The target is a DUF1987 domain-containing protein from a Bacteroidota bacterium, possibly just one domain of it.

Target sequence: MAFHLSPTLHTPEMRLSTADNRLVLRGVCFPENSLELFRPLRTYLEENLSALLLKPLEVYVELSYINSSSQRELYRLLYDFLQKGGQVKLIIYEGEEDDELEDLRHVVHGLEHLSGITVEYRPGHYGEPASSPSA

Starting nanobody, numbered sequentially along the chain: QVQLQESGGGLVQAGGSLRLSCVASGRLTNKNVMVWFRQAPGKERKFVAAIIRGALFYAESVKGRFTISRDNAKNTVHLQMNSLKPEDTAVYYCHSDRFGKGGGYWGKGTQVTVSS

Here is the predicted structure of the unmutated complex.
Amino acid sequence: MAFHLSPTLHTPEMRLSTADNRLVLRGVCFPENSLELFRPLRTYLEENLSALLLKPLEVYVELSYINSSSQRELYRLLYDFLQKGGQVKLIIYEGEEDDELEDLRHVVHGLEHLSGITVEYRPGHYGEPASSPSA
Amino acid sequence: QVQLQESGGGLVQAGGSLRLSCVASGRLTNKNVMVWFRQAPGKERKFVAAIIRGALFYAESVKGRFTISRDNAKNTVHLQMNSLKPEDTAVYYCHSDRFGKGGGYWGKGTQVTVSS
Repeated sequence: MAFHLSPTLHTPEMRLSTADNRLVLRGVCFPENSLELFRPLRTYLEENLSALLLKPLEVYVELSYINSSSQRELYRLLYDFLQKGGQVKLIIYEGEEDDELEDLRHVVHGLEHLSGITVEYRPGHYGEPASSPSA
Repeated sequence: QVQLQESGGGLVQAGGSLRLSCVASGRLTNKNVMVWFRQAPGKERKFVAAIIRGALFYAESVKGRFTISRDNAKNTVHLQMNSLKPEDTAVYYCHSDRFGKGGGYWGKGTQVTVSS
């Protein structure tokens, strides 16, 4: 069972798999209306909450830019999931530019102290083999 | 507080050109990011062009005809619009990011009307 929103030039690919307990956001994110962009993803997550609560949700973020209104929507999505008893493993891909992570630091800063979330930064790109996190 | 003001709109015949400007008053939180959107009558607001940390983005419908540029000394971003078509008729808005608050900064818009 899966959710998939295709990317555009200014909006990301979004994929949520209940079978894998995995959310993937890739590309750039500066939509005309961030609330409307995130609404289908939020609706799908809420409709499948029971399944997604069974194990940690792995959230992979590879965004070269995310505007402030979309940062707020991503924050709200993850915050609400955590408050409903969810667990999150947030994996952020660092990108090639020094300032690409600055946008996401606002999201991370608001979440990193909450129970149920861990944050990991990775080099490289989503879909490539990663170093073992258990080292 | 940041205020954005668009200018340079007007009425032009198809095939003509216009140059829009967006001037920021005050200090932008993210001065390296400026985006143009447009809204045609009765339609949703749509992405047009952006300059993000030196990278340039264009909607497919304007690529090759519109050029975004920045004058860093004046906190001004320009949108040069060439080979204008009636479907380019819209109110054009500039937008700048605002870290940590959501929504960003929006100008009030400037009308562009392209007659056949």

All structures and outcomes here are computed predictions, and none is a laboratory measurement.

## Step 1: A50L, D97E and G103A

What happens when the binder takes A50L, D97E and G103A together? A50 in CDR2 rests against the target's F30. In CDR3, D97 hydrogen-bonds to the target's Y65 and S68 and touches N67, while G103 grazes S68 and S69.

Computed binding goes down sharply, and the variant has no reliable docked position. Each substitution adds bulk, so crowding is plausible, but none can be singled out. The starting design remains the parent, the best so far on which the next step builds.

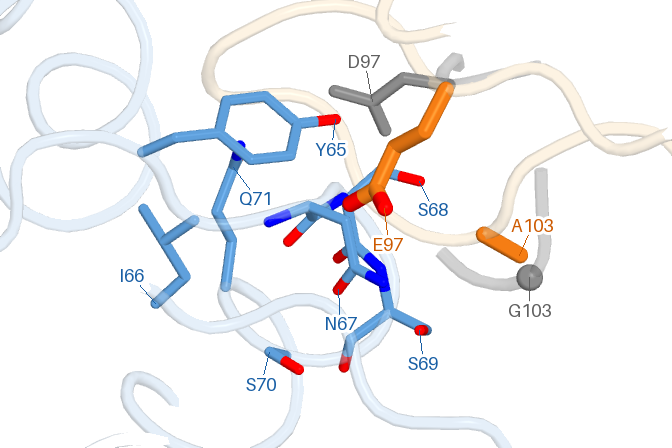
D97E and G103A laid onto the parent's pose near target Y65, N67 and S68, with old side chains gray, new ones orange and target residues blue. Here and below, any dashes link polar atoms that lie close in one sampled model; a bond that most other predictions lack is treated as absent in the text.

## Step 2: K31R

Does K31R matter in CDR1, where the binder's lysine has no stable contact with the target?

Predicted affinity falls, and the binder's placement becomes uncertain. The positive charge is preserved and there is no lysine contact to lose, so the contacts offer no explanation. The parent stays.

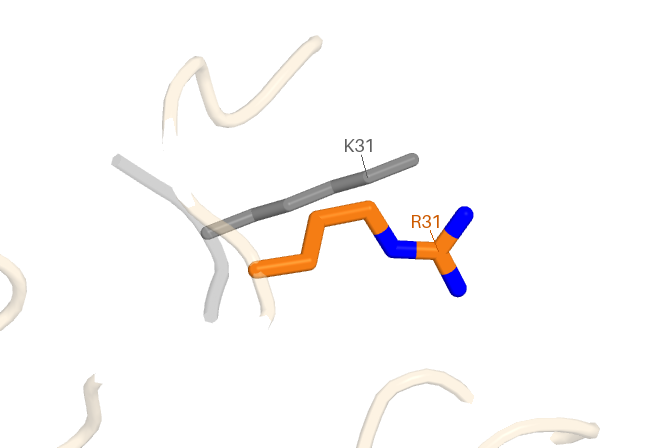
K31R, with no target residue close enough to be drawn.

## Step 3: V33K

How does the binder respond to V33K? This CDR1 valine lies against the ring of the target's Y65.

The calculation strongly disfavors it and finds no convincing arrangement of the complex. A compact, nonpolar side chain probably suits this spot better than a long, charged one that is costly to bury. V33 is kept.

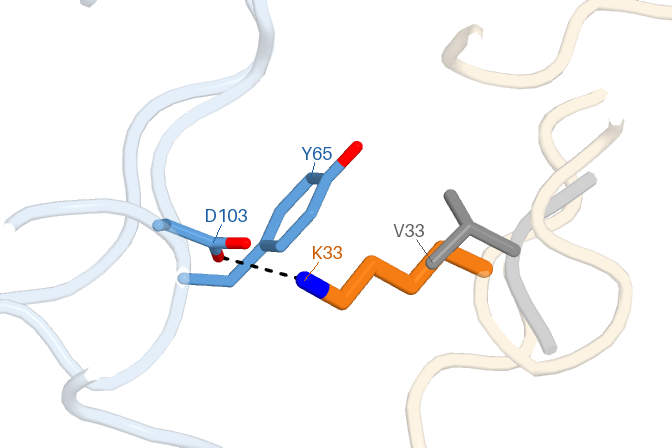
V33K with target Y65 and D103.

## Step 4: D97S, G102S and G103N

What do D97S, G102S and G103N do to CDR3? The binder's D97 hydrogen-bonds to target Y65 and S68, and both glycines brush S68 and S69.

The predicted effect is strongly negative, with no dependable binding geometry. Serine may be too short to replace the aspartate's bonds, though the glycine substitutions could also contribute. None is carried forward.

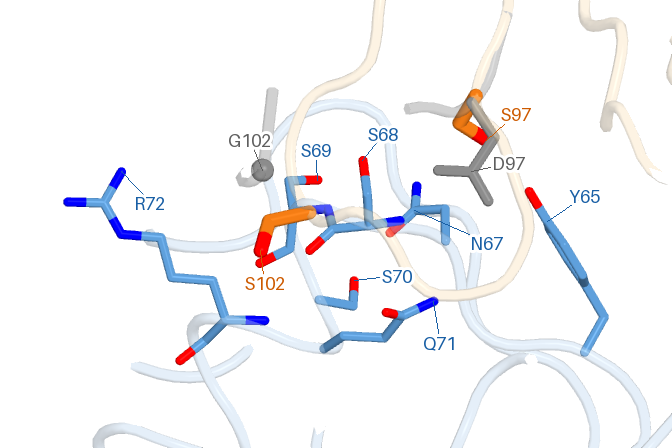
D97S and G102S laid onto the parent's pose, with target Y65 and N67 through R72.

## Step 5: R98L

What follows from R98L in CDR3, where the binder's arginine hydrogen-bonds through its backbone to target S68?

Computed binding is essentially unchanged. L98 has no lasting contact, but the backbone of binder G100 gains a hydrogen bond to target H106. One backbone bond may offset the other, and the arginine side chain seems to matter little. The parent keeps R98.

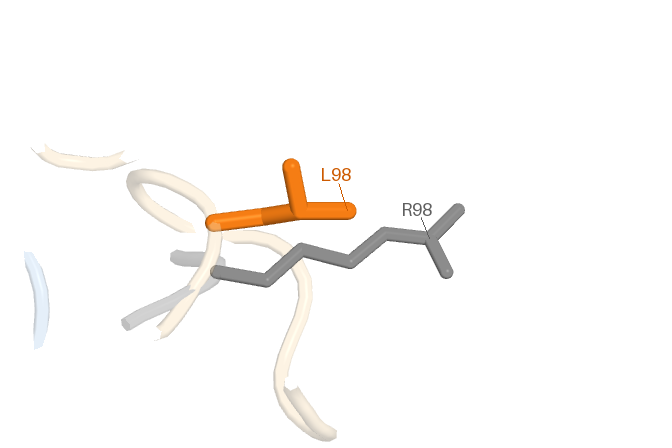
R98L, with the old binder laid onto the new pose and no target residue near enough to draw.

## Step 6: A55R

What does A55R do at a CDR2 position where the binder's alanine makes no consistent contact?

Predicted affinity rises. R55 hydrogen-bonds to the target's S64, although binder F99 loses its contact with target H106. Arginine's length and hydrogen-bond donors probably let it use a polar partner that alanine cannot reach. This variant becomes the parent.

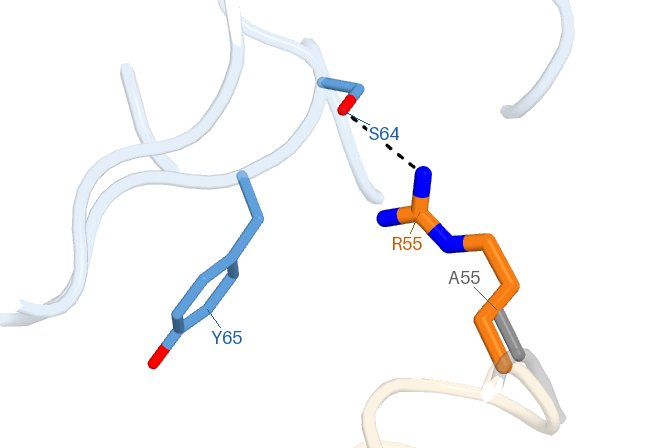
A55R with target S64 and Y65.

## Step 7: G104T

How does G104T fare in CDR3, where the binder's glycine only skims target S68?

Computed binding goes down. T104 skims S68 in the same way, so the contacts do not account for the drop. A branched side chain may restrict a backbone shape that glycine allows. The parent is unchanged.

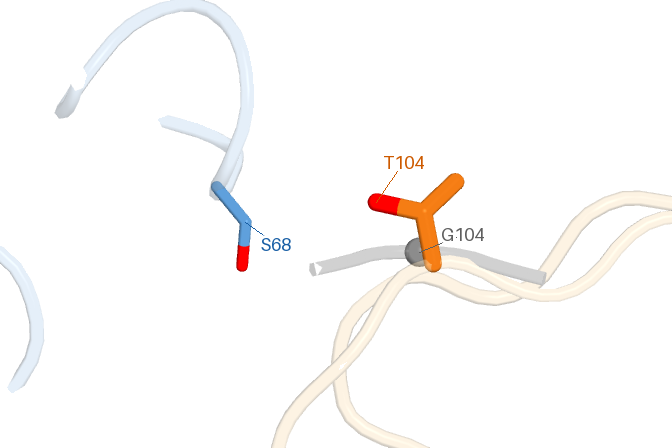
G104T beside target S68.

## Step 8: K101S

What comes of K101S, given that this CDR3 lysine of the binder has no regular partner on the target?

The calculation favors it. S101 makes only a glancing contact with target S68, too little to explain the gain. Removing a positive charge from a loop near the target's R72 and R105 may help. K101S joins A55R in the parent.

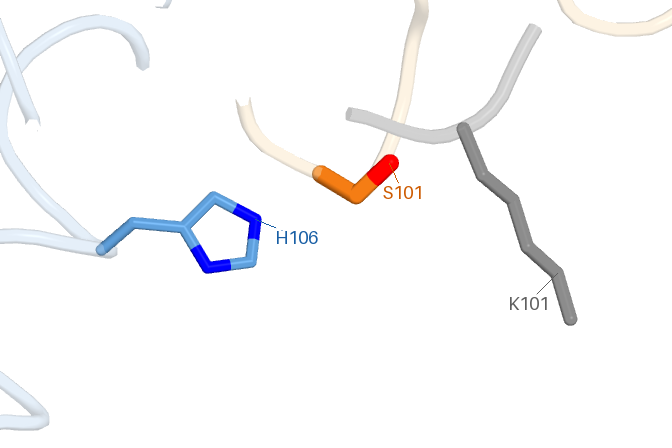
K101S near target H106, with the old binder laid onto the new pose.

## Step 9: D97R

What if D97R reverses a charge in CDR3? The binder's aspartate touches target N67 and hydrogen-bonds to Y65 and to both the side chain and backbone of S68.

Predicted affinity falls steeply, and the complex no longer settles into a credible pose. A carboxylate can accept hydrogen bonds from hydroxyls and backbone amides, whereas arginine is a donor and much larger. This lone substitution suggests that the site wants an acceptor. D97 stays.

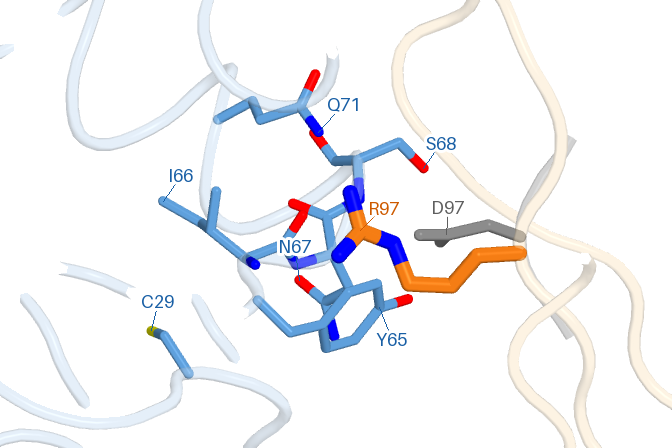
D97R laid onto the parent's pose, with target C29, Y65 through S68, and Q71.

## Step 10: D97E, F99P and G102L

How do D97E, F99P and G102L act together in the binder's CDR3? D97 bonds to target Y65 and S68, F99 now has no stable contact, and G102 lightly touches target S68 and R72.

The predicted effect is positive, and all three enter the parent. E97 preserves the aspartate's hydrogen bonds, and P99 sits against target Y65. L102 leans on target H106 while its backbone hydrogen-bonds to R72. Elsewhere, binder F47 and R53 gain close contact with target E32 and E100 respectively, while binder V35 leaves F30 and R53 leaves Y65.

Proline may stiffen the loop while leucine adds nonpolar surface, but the credit cannot be divided. D97E also appeared in step 1, so that loss probably came from its companions or the different context.

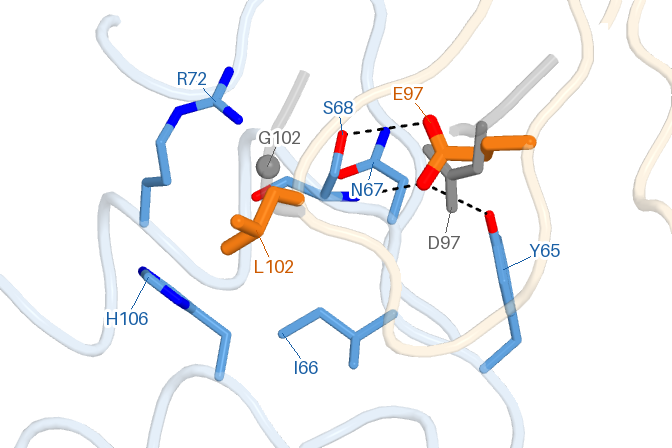
D97E and G102L with target Y65 through S68, R72 and H106.

## Step 11: G103V

What is the effect of G103V, where the binder's glycine grazes target S68 and R72?

Predicted affinity holds about level. V103 retains only a faint contact with S68. The loop apparently has room for a branched side chain here but gains nothing from it, and the parent keeps glycine.

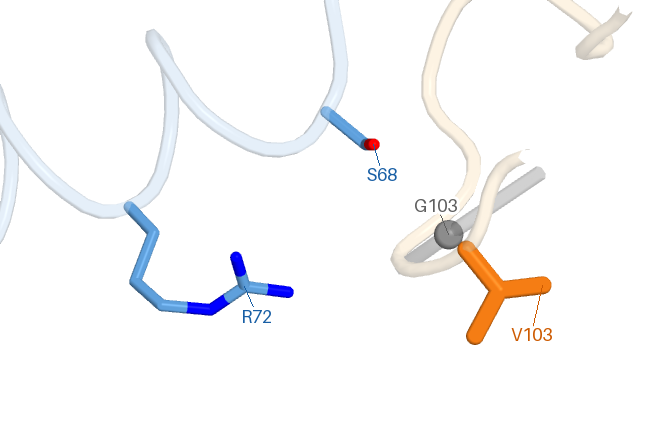
G103V with target S68 and R72.

## Step 12: G103E

What about G103E, which puts a negative charge on that same binder position near target S68 and R72?

The calculation has no clear preference. E103 brushes S68 and forms no salt bridge with R72, so a nearby opposite charge does not guarantee a pairing. In this parent the position seems peripheral, and G103 remains.

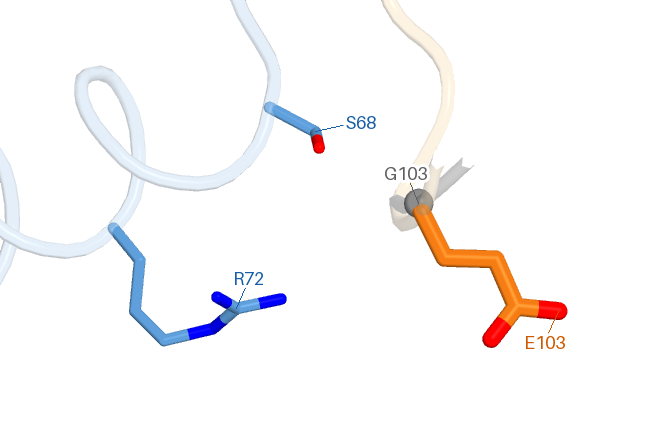
G103E with target S68 and R72.

## Step 13: K31R

How does K31R behave in the current parent, where the binder's K31 makes slight contact with target D99?

Computed binding stays about the same. R31 forms a salt bridge with target E102, but binder F47 loses close contact with target E32, as does binder E97 with S68. These changes may cancel. The contrast with step 2 suggests that a substitution's effect depends on the rest of the design. K31 is retained.

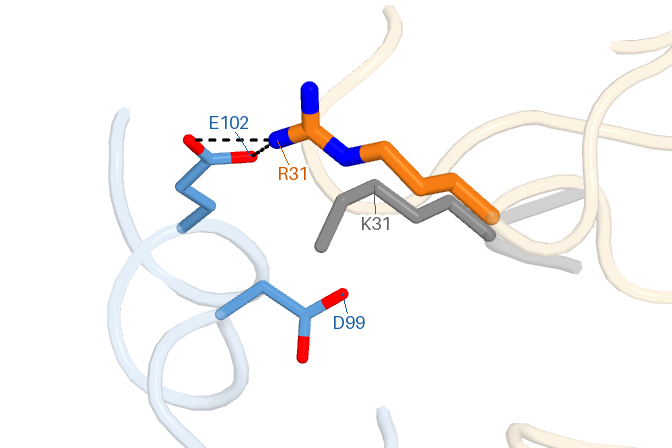
K31R with target D99 and E102.

## Step 14: R53N

What does R53N change in CDR2? The binder's arginine forms salt bridges with target D99 and D103, hydrogen-bonds to the backbone of S64 and D99, and lies against E100.

The predicted effect is large and negative. N53 merely grazes S64, and binder E97 fits less closely against S68. Asparagine is polar, but probably lacks the reach and charge this acidic patch needs. R53 stays.

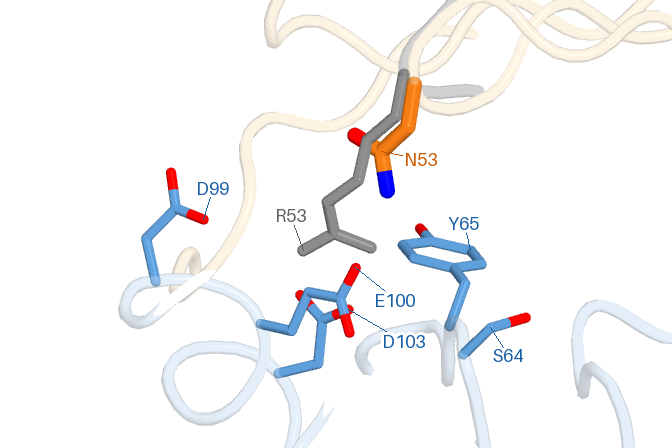
R53N with target S64, Y65, D99, E100 and D103.

## Step 15: V33W

What happens when V33W places a large aromatic ring where the binder's valine meets target Y65?

Computed binding goes down a long way. W33 touches target Y65, I66 and N67, binder R53 regains Y65, and binder G100 makes a backbone hydrogen bond with target E102. However, binder A50 loses target F30, and R55 loses its bond to S64. As with lysine, the side chain is probably too large, here displacing CDR2 despite the added contacts. The parent keeps valine.

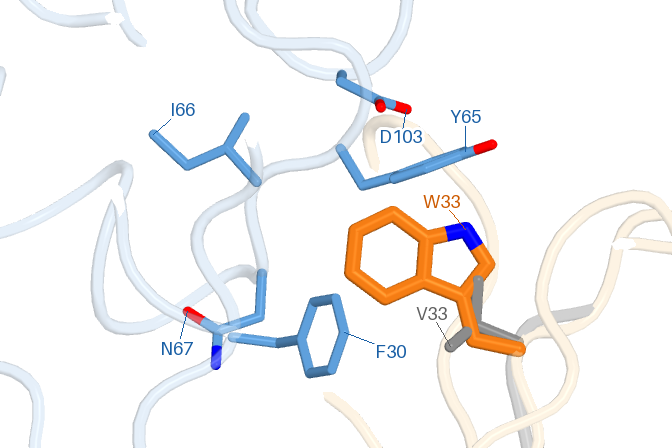
V33W with target F30, Y65, I66, N67 and D103.

## Step 16: G100K

How is G100K received in CDR3, where the binder's glycine hydrogen-bonds through its backbone to target R105?

It is heavily disfavored by the calculation. K100 finds no stable partner, and the R105 bond disappears. Binder K31 settles against target D99, while F47 loosens from E32. A side chain here may disturb the loop's shape, and repulsion from R105 could add to the cost. G100 is kept.

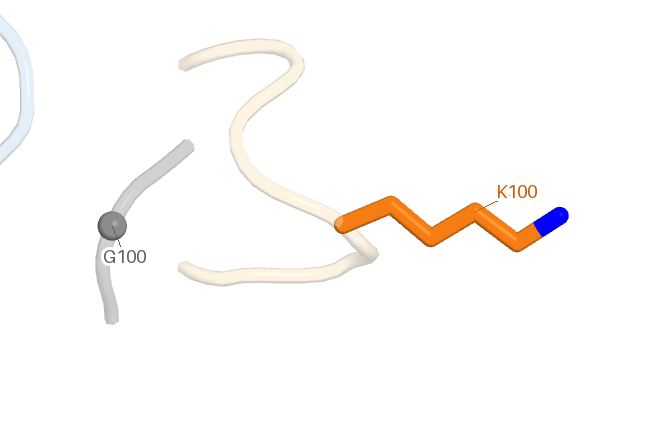
G100K, with the old binder laid onto the new pose and no target residue close enough to show.

## Step 17: G100D

Does G100D, an acidic substitution at the binder glycine that bonds to target R105, behave differently?

Predicted affinity falls, though less than with lysine. D100 only brushes target E102, the R105 bond is again absent, and binder R53 loses contact with target E100. Since either charge is disfavored, glycine's small size or backbone freedom is probably what counts. The parent stands.

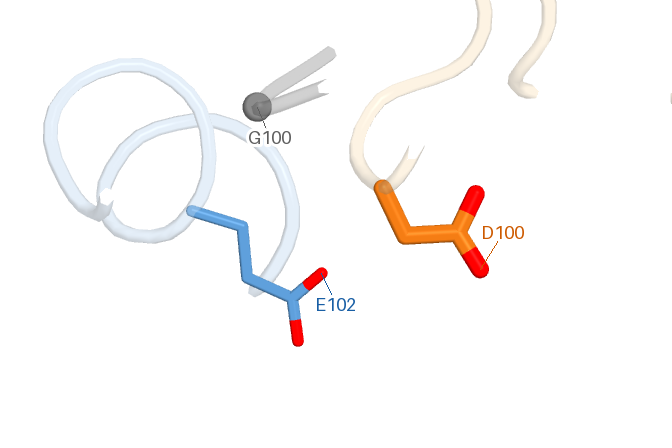
G100D near target E102, with the old binder laid onto the new pose.

## Step 18: R53I

What does R53I do, putting a nonpolar side chain in place of the binder arginine that pairs with target D99 and D103?

Computed binding goes down sharply. I53 is left with a marginal contact to D99, without the salt bridges or hydrogen bonds. Together with R53N, this points to a need for a long, positively charged side chain. R53 is retained.

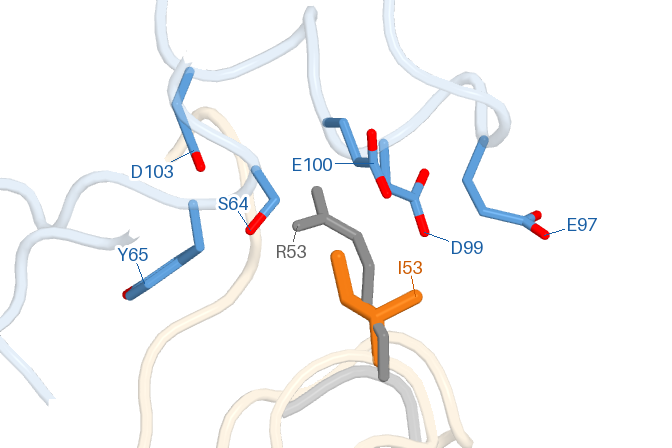
R53I with target S64, Y65, E97, D99, E100 and D103.

## The resulting design

The best design carries A55R, D97E, F99P, K101S and G102L. Its predicted binding is far better than that of the start, and its modelled interface is moderately confident.

Final sequence: QVQLQESGGGLVQAGGSLRLSCVASGRLTNKNVMVWFRQAPGKERKFVAAIIRGRLFYAESVKGRFTISRDNAKNTVHLQMNSLKPEDTAVYYCHSERPGSLGGYWGKGTQVTVSS

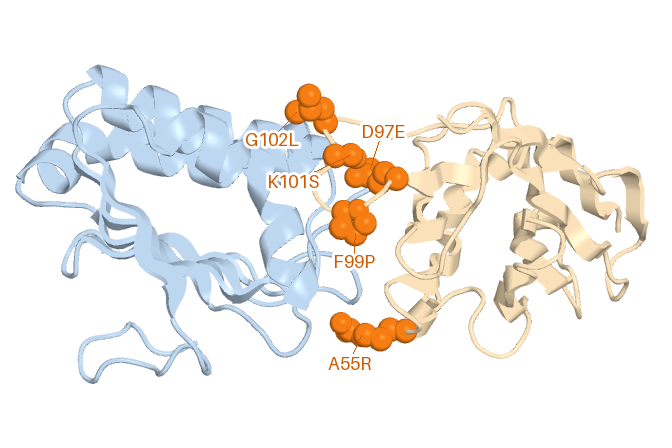
The final complex, with the target pale blue, the binder pale orange and side chains that differ from the start as orange spheres.

## What this target wants

The predictions favor arginine at binder position 53 for the target's acidic D99 and D103, and another at 55 to reach S64. At 97 they favor a carboxylate that accepts hydrogen bonds from target Y65 and S68.

The target's aromatic F30 and Y65 are covered by nonpolar binder residues: F47, A50, I52 and F57 on F30, and V33, I52 and P99 on Y65. Framework F37 and F47 also meet target E32. Of these binder positions, only 33 is tested alone, and compact valine is preferred there.

In CDR3, the calculation favors glycine at 100, whose backbone bonds to target R105, along with glycine at 104 and serine at 101. P99 and L102, the latter against target H106, are supported only as a set with E97. Positions 98 and 103 appear tolerant of the single substitutions tried.

The predictions argue against long or bulky side chains at 33, short uncharged ones at 53, arginine at 97 and either charge at 100. Extra contacts, even a salt bridge, bring no computed gain in the variants where established ones slip.